The target is a tetratricopeptide repeat protein from an unclassified Spirochaetota bacterium, and the starting design is a 63-residue, three-helix minibinder.

Target: MNVNDLLEEGRRSLKTKNYFTALDYFKQAYEIETDNPEVHYYLGITYGRMRRYEKSIEHLELVLKSELAFIHKIHVKMILGYIYTIQEKYDRALELFMSVVKSGIETAQAYAAIGYIMHKKGEVKEAIMNLYRAIEIDPKNANAHNSLGFILAEENINLDEALEECRKAVDLDPDNPAYLDSLGWVYYKMGKLPHAKSYIARALKHAPENEEIKKHLETIINS

Starting design: MEKNLTELEKKAISLVMTRIFSPSREDYGSAKDMLEQLIKAGVKTDKKEIEKLFKEILKELEE

Backbone model:
Amino acid sequence: MNVNDLLEEGRRSLKTKNYFTALDYFKQAYEIETDNPEVHYYLGITYGRMRRYEKSIEHLELVLKSELAFIHKIHVKMILGYIYTIQEKYDRALELFMSVVKSGIETAQAYAAIGYIMHKKGEVKEAIMNLYRAIEIDPKNANAHNSLGFILAEENINLDEALEECRKAVDLDPDNPAYLDSLGWVYYKMGKLPHAKSYIARALKHAPENEEIKKHLETIINS
Amino acid sequence: MEKNLTELEKKAISLVMTRIFSPSREDYGSAKDMLEQLIKAGVKTDKKEIEKLFKEILKELEE
Repeated sequence: MNVNDLLEEGRRSLKTKNYFTALDYFKQAYEIETDNPEVHYYLGITYGRMRRYEKSIEHLELVLKSELAFIHKIHVKMILGYIYTIQEKYDRALELFMSVVKSGIETAQAYAAIGYIMHKKGEVKEAIMNLYRAIEIDPKNANAHNSLGFILAEENINLDEALEECRKAVDLDPDNPAYLDSLGWVYYKMGKLPHAKSYIARALKHAPENEEIKKHLETIINS
Repeated sequence: MEKNLTELEKKAISLVMTRIFSPSREDYGSAKDMLEQLIKAGVKTDKKEIEKLFKEILKELEE
């Protein structure tokens, strides 16, 4: 098979979520054309879907340096931004998400990610501003609602609004452990301990090894 | 190299990216197909054909 045939079969495998099969096709394409940026693009996506983040970064950073079209690079910047956020490499993640919005591609996800990162860096006002922008663009972005609600509660700014925002996130994705944790934390900040314990316990059911959620539960129990 | 994007292109790409990173939405599958079309068009197709594709994306995804 030539490179184009291998890329086509790899893309079909990605569409059906057969990631090992997709990776095999894209690796064969790589062996034929080791400096083909489109091959790097699909390898990077596939490794990222498989949570092989170091390999994903390796290939996707090469795409950013390549002659591939603007749309490839925007997609890649978003993916890398999320990966670097997971790795707590906030400066690089922020640079990538900011690059996307500064180029005129304004997405709720990019603004929500910027807001999350700004809060992690201690920039509370900037975090809130970006999260409101994300919600304005897409009122159904659960991450933006959750982050805004958590920040408002953590900073003790407006607990009623914090509750409303965290409830919205849970309504949008009811089994998400991060959203359940944030909602429980808001109830804790409000002094509603039975509700707080209930939501934190439910969060741990879905993410039993999450150390941050465990810490929240200990705080609530020992209060 | 800085890309000179029309307002049409910015809006269409923004919608596709929003939907691509929102997998629980009912239009997620359509957005993935549109991303693939944009990628293929960028490799194979002239600017006028790409602009036509952007207009089709906006019609389908915009509310």

The binder's first helix lies along the target, with I13, M17 and F21 against a largely hydrophobic surface that includes target F70, I71, I74, H75, M78 and I105. Binder S14, T18 and S22 hydrogen-bond to target E106 or Q109. From the second helix, L35, L38 and I39 add packing, and D33 forms a salt bridge with target K15.

All structures and binding effects here are model predictions, so experiments might show otherwise. Each step mutates the running best, initially the starting design, and mutations always refer to the binder.

Problem 1. How does M17L+F21I+R25Q+K40L compare with the running best in predicted affinity?

Solution. It falls far short. Before mutation, M17 and F21 cover the target's hydrophobic surface around H75, and R25 pairs with target D138. The variant has no reliable pose. Branched replacements may fit that surface poorly, but the four mutations cannot be judged separately.

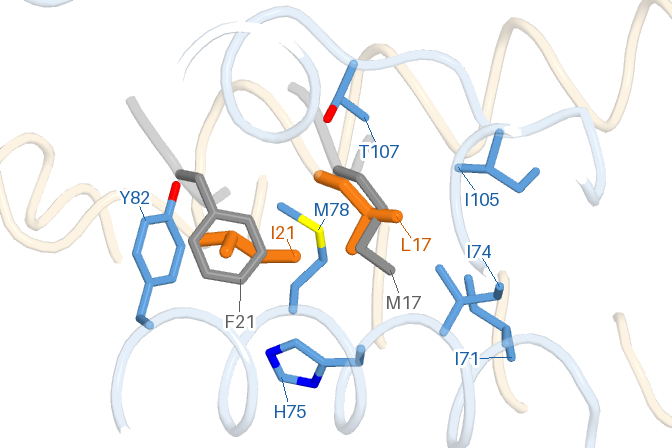
F21I and M17L near target I74, H75 and M78, with old side chains gray, new ones orange and target residues blue. Only one of the repeated predictions is pictured each time, with dashes for its possible hydrogen bonds; only those that persist from model to model count as bonds in the text.

Problem 2. Is E62G+E63I predicted to bind more strongly?

Solution. Yes, and it becomes the running best. Neither glutamate has a steady contact, whereas G62 and I63 graze the target around K15 and Y42. The pose shifts: binder I20 reaches target H75 and the backbone of L61 bonds to target Y42, although the D33 salt bridge disappears. Shedding two charges may help the binder's tail settle against the target.

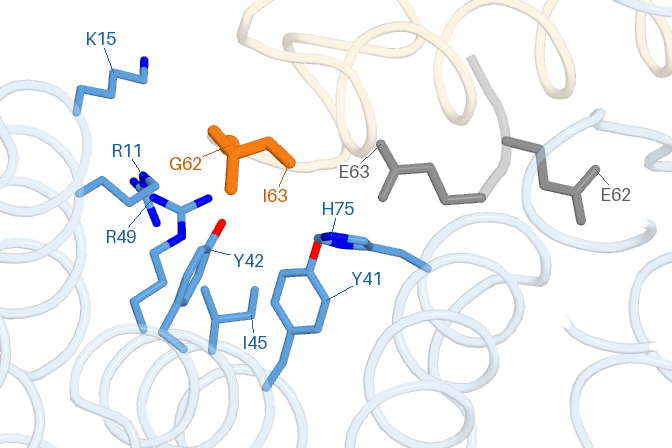
E62G and E63I near target K15, Y41 and Y42, with the old binder laid onto the new pose.

Problem 3. Determine whether I13E+F21Y+R25E+L61I retains, exceeds or falls short of the running best's predicted binding.

Solution. It falls far short, and no dependable pose emerges. I13E puts a charge where isoleucine packs against target F70, I71 and I105, while F21Y brings a hydroxyl to the patch around target M78. Either could be costly, as could reshaping L61 beside target I71.

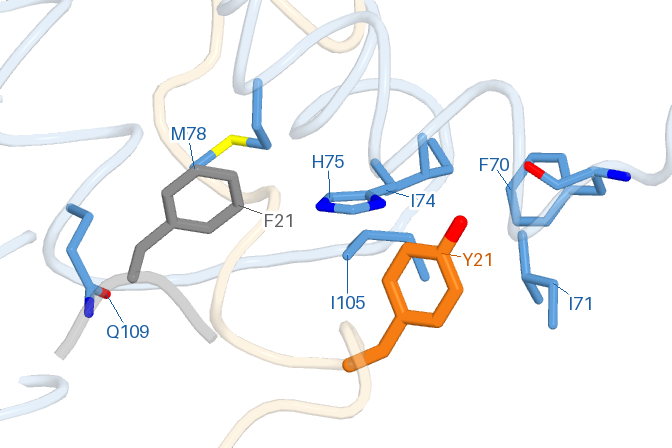
F21Y near target H75, M78 and Q109, with the variant laid onto the earlier pose.

Problem 4. Consider T18V+I20R+F21A+E60D. Does it raise, lower or preserve predicted binding?

Solution. It lowers it sharply, leaving the binder's placement uncertain. Alanine cannot fill the space that F21 occupies among target H75, M78, I79 and Y82, a plausible cause. The other mutations also disturb contacting residues: T18 at target Q109, I20 at H75 and E60 at I71 and H72.

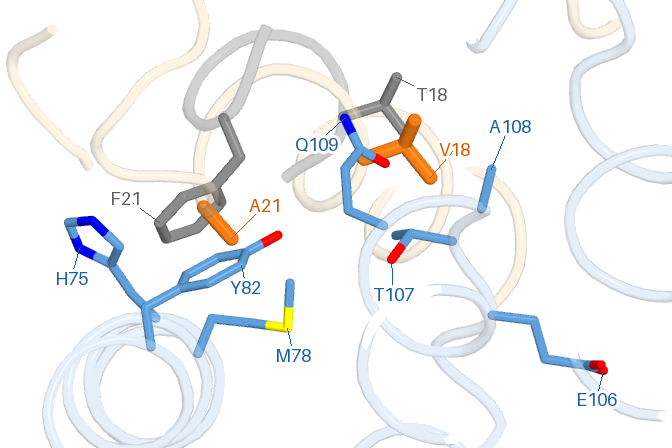
F21A and T18V near target M78, Y82 and Q109, with the variant laid onto the earlier pose.

Problem 5. Describe the change in predicted affinity resulting from F21Q+R25W.

Solution. Predicted affinity falls steeply, and the model finds no convincing pose. R25 has no steady contact in the running best, so suspicion rests mainly on F21Q, which replaces a well-packed aromatic ring with a polar amide.

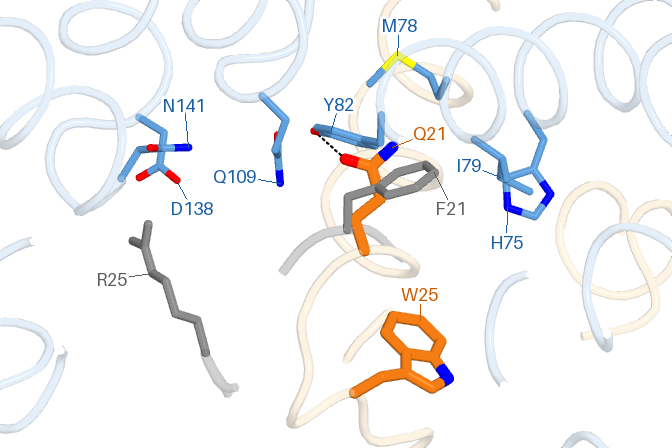
F21Q and R25W with target M78, Y82, Q109 and D138.

Problem 6. How does T18N+R25N+E60I+L61E compare with the running best in predicted affinity?

Solution. It is much weaker. In a shifted pose, N18 bonds to the backbone of target A108, I60 packs against target I71 and H72, and position 25 remains free. E61, however, loses leucine's packing on those same two residues and its backbone bond to target Y42. A charge probably suits this hydrophobic contact poorly.

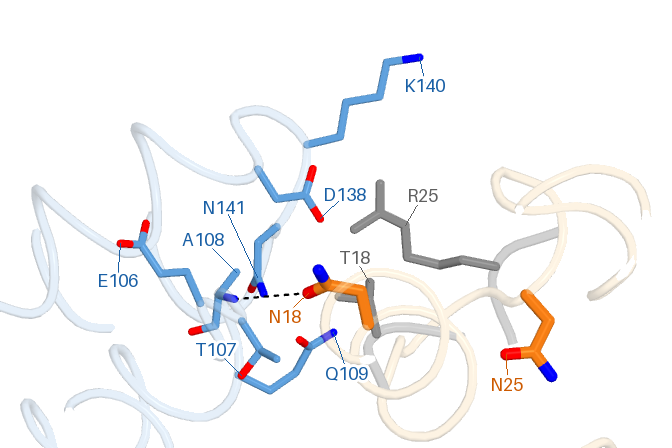
T18N and R25N with target T107, A108, Q109 and D138.

Problem 7. Is R25F+E60P+G62D predicted to bind more strongly?

Solution. No, it appears to bind more weakly. Yet D62 gains salt bridges with target R11 and K15, P60 keeps the backbone bond to target H72, and F25 makes no lasting contact. Binder K10 does lose target I105, but the contacts do not clearly explain the decline.

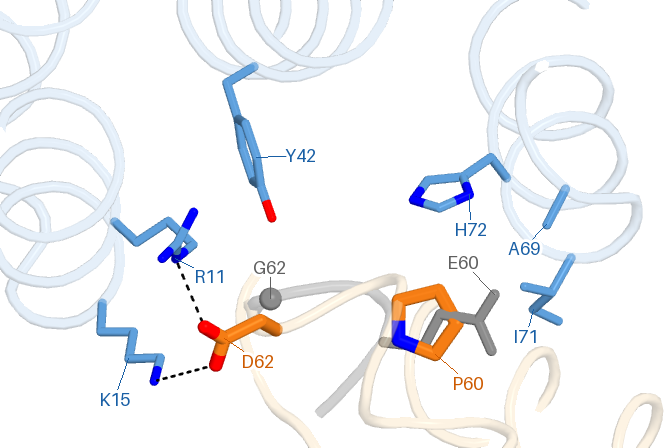
E60P and G62D near target R11, K15, I71 and H72.

Problem 8. Determine whether L5P+T18D+I39K+E60Q retains, exceeds or falls short of the running best's predicted binding.

Solution. It exceeds it, and all four mutations carry forward. Where T18 bonds to target Q109 through its own backbone, D18 packs against target T107, A108 and Q109 and bonds to the backbone of the last two. A short carboxylate suits exposed backbone NH groups at the start of a helix, which may explain the gain, though D18 is not tested alone. P5 and Q60 keep their predecessors' contacts, and position 39 is already off the interface.

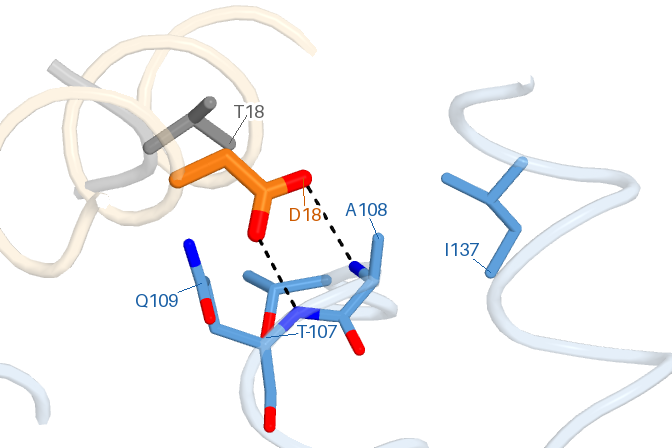
T18D beside target T107, A108 and Q109.

Problem 9. Consider P5N+I13A. Does it raise, lower or preserve predicted binding?

Solution. It lowers it. N5 gives up proline's contact with target F70, while A13 loses F70 and only brushes target I71 and I105. Both mutations strip nonpolar surface from the same patch, and new packing by binder M17 and I20 apparently cannot compensate.

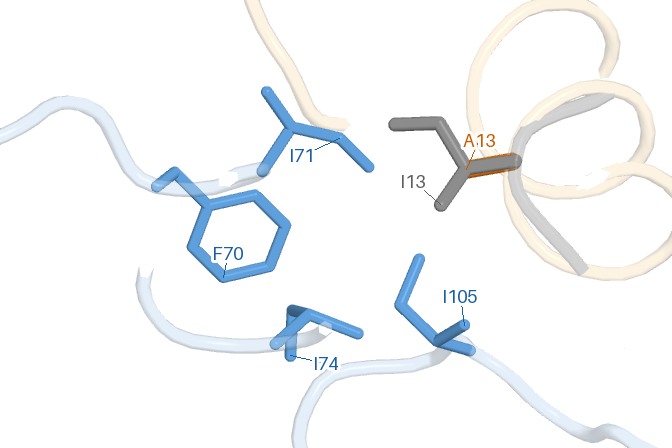
I13A facing target F70, I71 and I105.

Problem 10. Describe the change in predicted affinity resulting from P5G+D18Q+I57D+L61A.

Solution. Predicted affinity drops heavily. G5 loses target F70, D57 loses target I71, and A61 lacks leucine's hold on target I71 and H75. The pose shifts, and binder Q60 also lets go. Since Q18 still bonds to target A108 and Q109, lost hydrophobic packing seems the likelier cause.

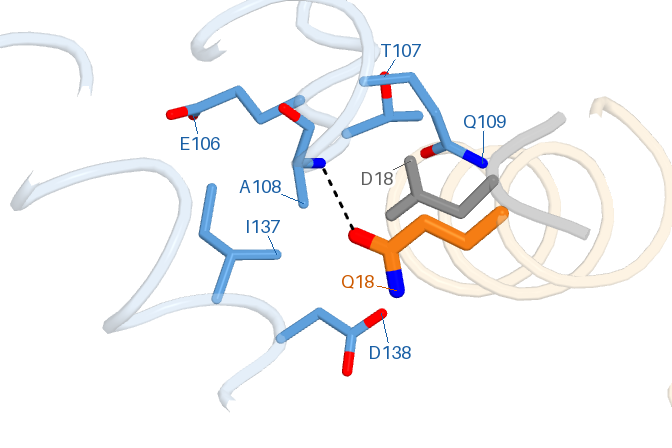
D18Q near target T107, A108 and Q109.

Problem 11. How does K3R+K10Y+M17I+L61Q compare with the running best in predicted affinity?

Solution. It is far weaker, with no trustworthy pose. M17I puts a stiffer, branched side chain against target I74 and H75, and L61Q makes a hydrophobic contact polar. Either might matter, although the changes at K10, beside target G104 and I105, and at the peripheral K3 cannot be excluded.

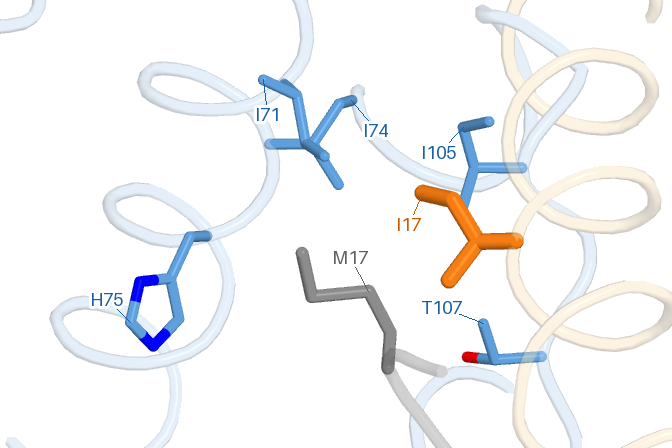
M17I near target I74 and H75, with the variant laid onto the earlier pose.

Problem 12. Is I20M+S24T+E26P predicted to bind more strongly?

Solution. Yes, and it takes over as the running best. M20 packs against target H75, which I20 only skims. T24 reaches target L172 and D173, where serine has no steady contact. P26 stays off the target but may stiffen the loop. Any of these could contribute, and the gain comes despite binder L61 losing its backbone bonds to target Y41 and Y42.

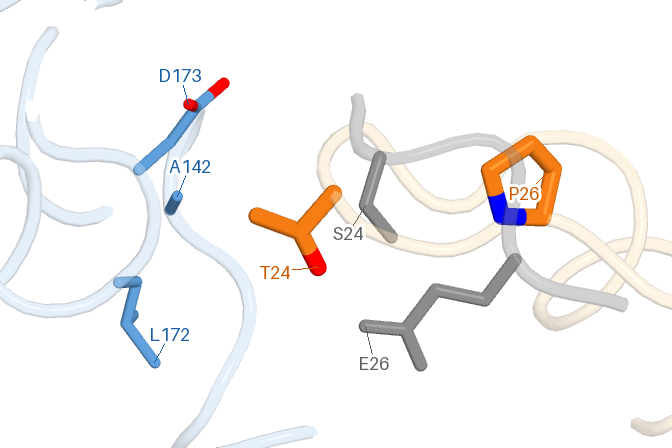
S24T and E26P, with target A142, L172 and D173.

Problem 13. Determine whether R25K+F54H retains, exceeds or falls short of the running best's predicted binding.

Solution. It roughly retains it, so the running best stands. Neither position touches the target steadily before or after mutation, which fits the lack of effect.

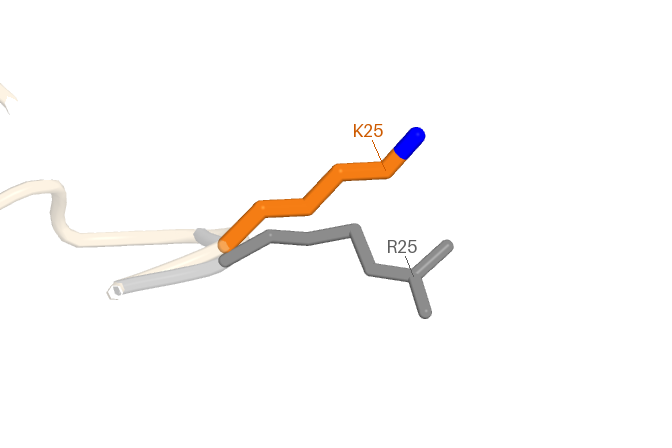
R25K, with no target residue close enough to be drawn.

Problem 14. Consider K10F+L61I+I63V. Does it raise, lower or preserve predicted binding?

Solution. It lowers it greatly. F10 adds packing on target F70, I61 keeps target I71 but loses H75, and V63 makes only glancing contacts. As the pose shifts, binder I13 loses target F70, and F21 loses target H75 and M78. The new contacts seem to come at the expense of more valuable central ones.

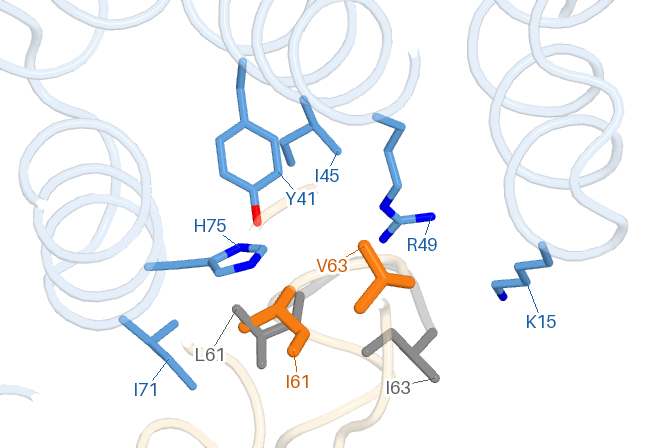
L61I and I63V near target Y41, I45, I71 and H75.

Problem 15. Describe the change in predicted affinity resulting from S14A+F54H.

Solution. Predicted affinity holds steady, and neither mutation is kept. A14 trades serine's hydrogen bond to the backbone of target E106 for packing on target I105, apparently an even exchange. Position 54 again stays clear of the target.

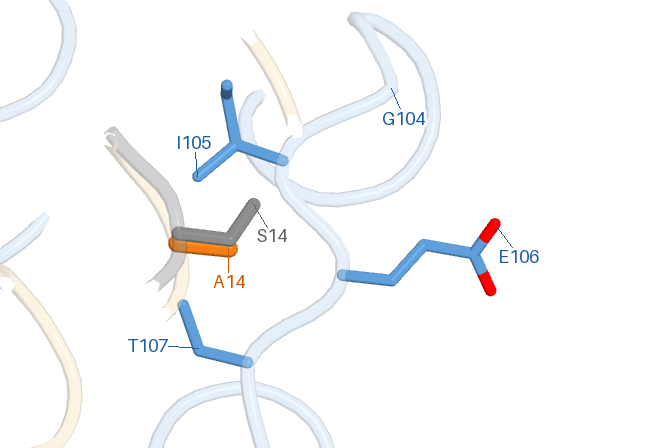
S14A beside target I105 and E106.

Problem 16. How does E2N+K3N compare with the running best in predicted affinity?

Solution. It matches it closely and is not adopted. Both original residues merely brush target F70. N2 does likewise, while N3 bonds to that residue's backbone. An exposed bond near a chain end may offer little over bonding to water.

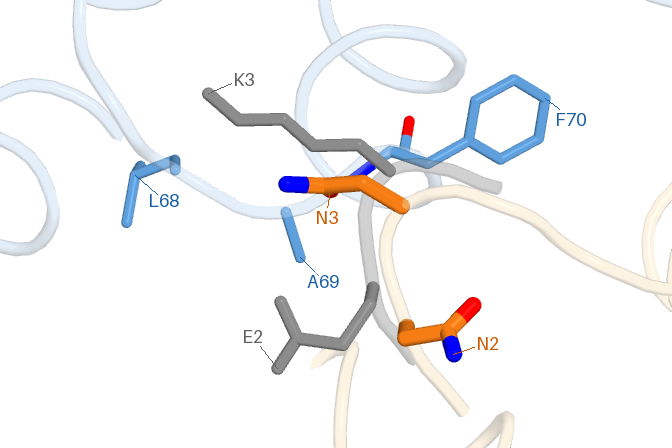
K3N and E2N near target L68, A69 and F70.

Problem 17. Is S14A+R19Y+T24S+Q60K predicted to bind more strongly?

Solution. No, it appears to bind far more weakly. S24 keeps target D173 but loses L172, and binder P23 loses target N143. Meanwhile K60 retains glutamine's contacts, Y19 has no steady partner, and A14 packs on target I105 and T107. S14A is tolerated in step 15, so a looser loop is one possible cause, but the contacts hardly account for so large a drop.

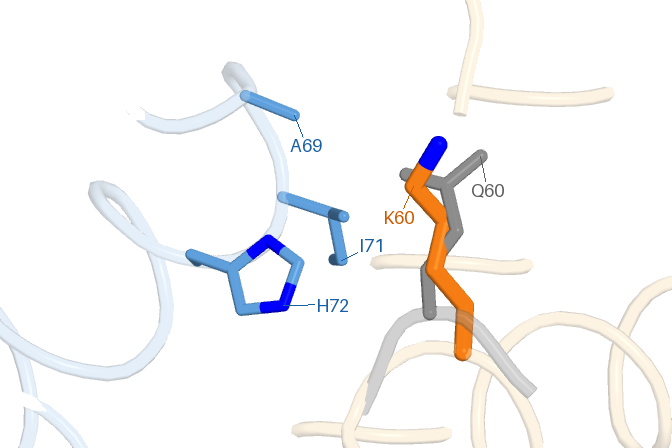
Q60K beside target A69, I71 and H72.

Problem 18. Determine whether K3N+S14A retains, exceeds or falls short of the running best's predicted binding.

Solution. It retains it, leaving the running best unchanged. N3 again bonds to the backbone of target F70, and A14 again swaps the bond to target E106 for packing on I105. Changes that seem neutral in earlier combinations remain so together.

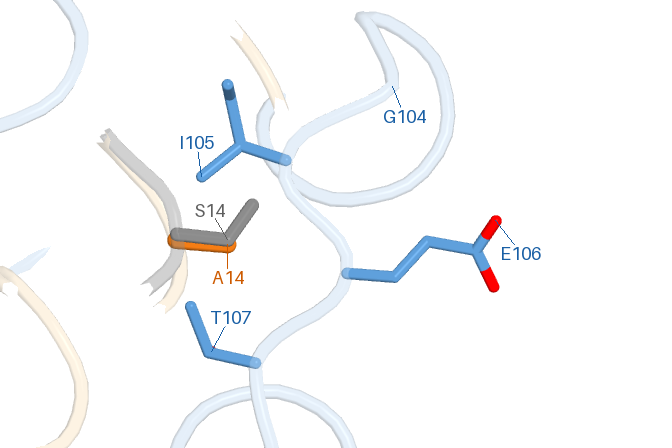
S14A with target G104, I105, E106 and T107.

The overall best is the design from step 12, carrying L5P+T18D+I20M+S24T+E26P+I39K+E60Q+E62G+E63I. It has a confidently modelled interface and is predicted to bind far more strongly than the starting design.

Final design: MEKNPTELEKKAISLVMDRMFSPTRPDYGSAKDMLEQLKKAGVKTDKKEIEKLFKEILKQLGI

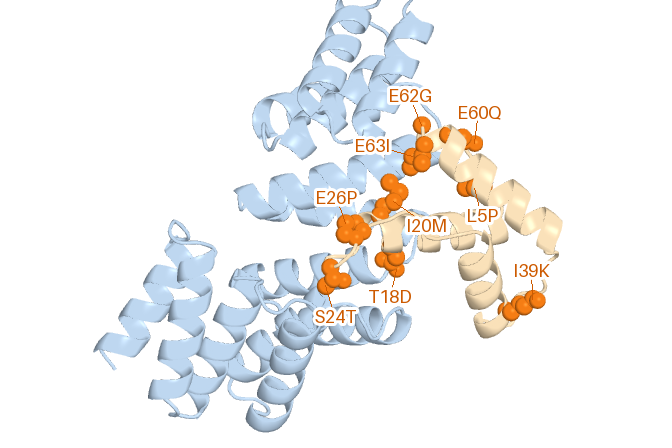
The final complex, with the target pale blue, the binder pale orange and side chains that differ from the start as orange spheres.

Against this target, the predictions favor broad hydrophobic coverage. That means phenylalanine at binder position 21 against target H75, M78, I79 and Y82, methionine at 17 against I74 and H75, and isoleucine at 13 against F70, I71 and I105, with P5 also covering F70. From the third helix, I57 and L61 cover target I71, and Q60 bonds through its backbone to target H72. Every variant that replaces F21, M17 or L61 is predicted to bind far more weakly, even with similar side chains, though always alongside other mutations.

Around this core, the favored combinations supply a short hydrogen-bond acceptor, D18, for the backbone of target A108 and Q109, a flexible M20 for H75, T24 for L172 and D173, and uncharged residues at 62 and 63. Binder positions 2, 3, 14, 25 and 54 tolerate at least some substitutions. The predictions argue against shrinking or charging the hydrophobic anchors, and against counting on peripheral salt bridges or hydrogen bonds to improve binding.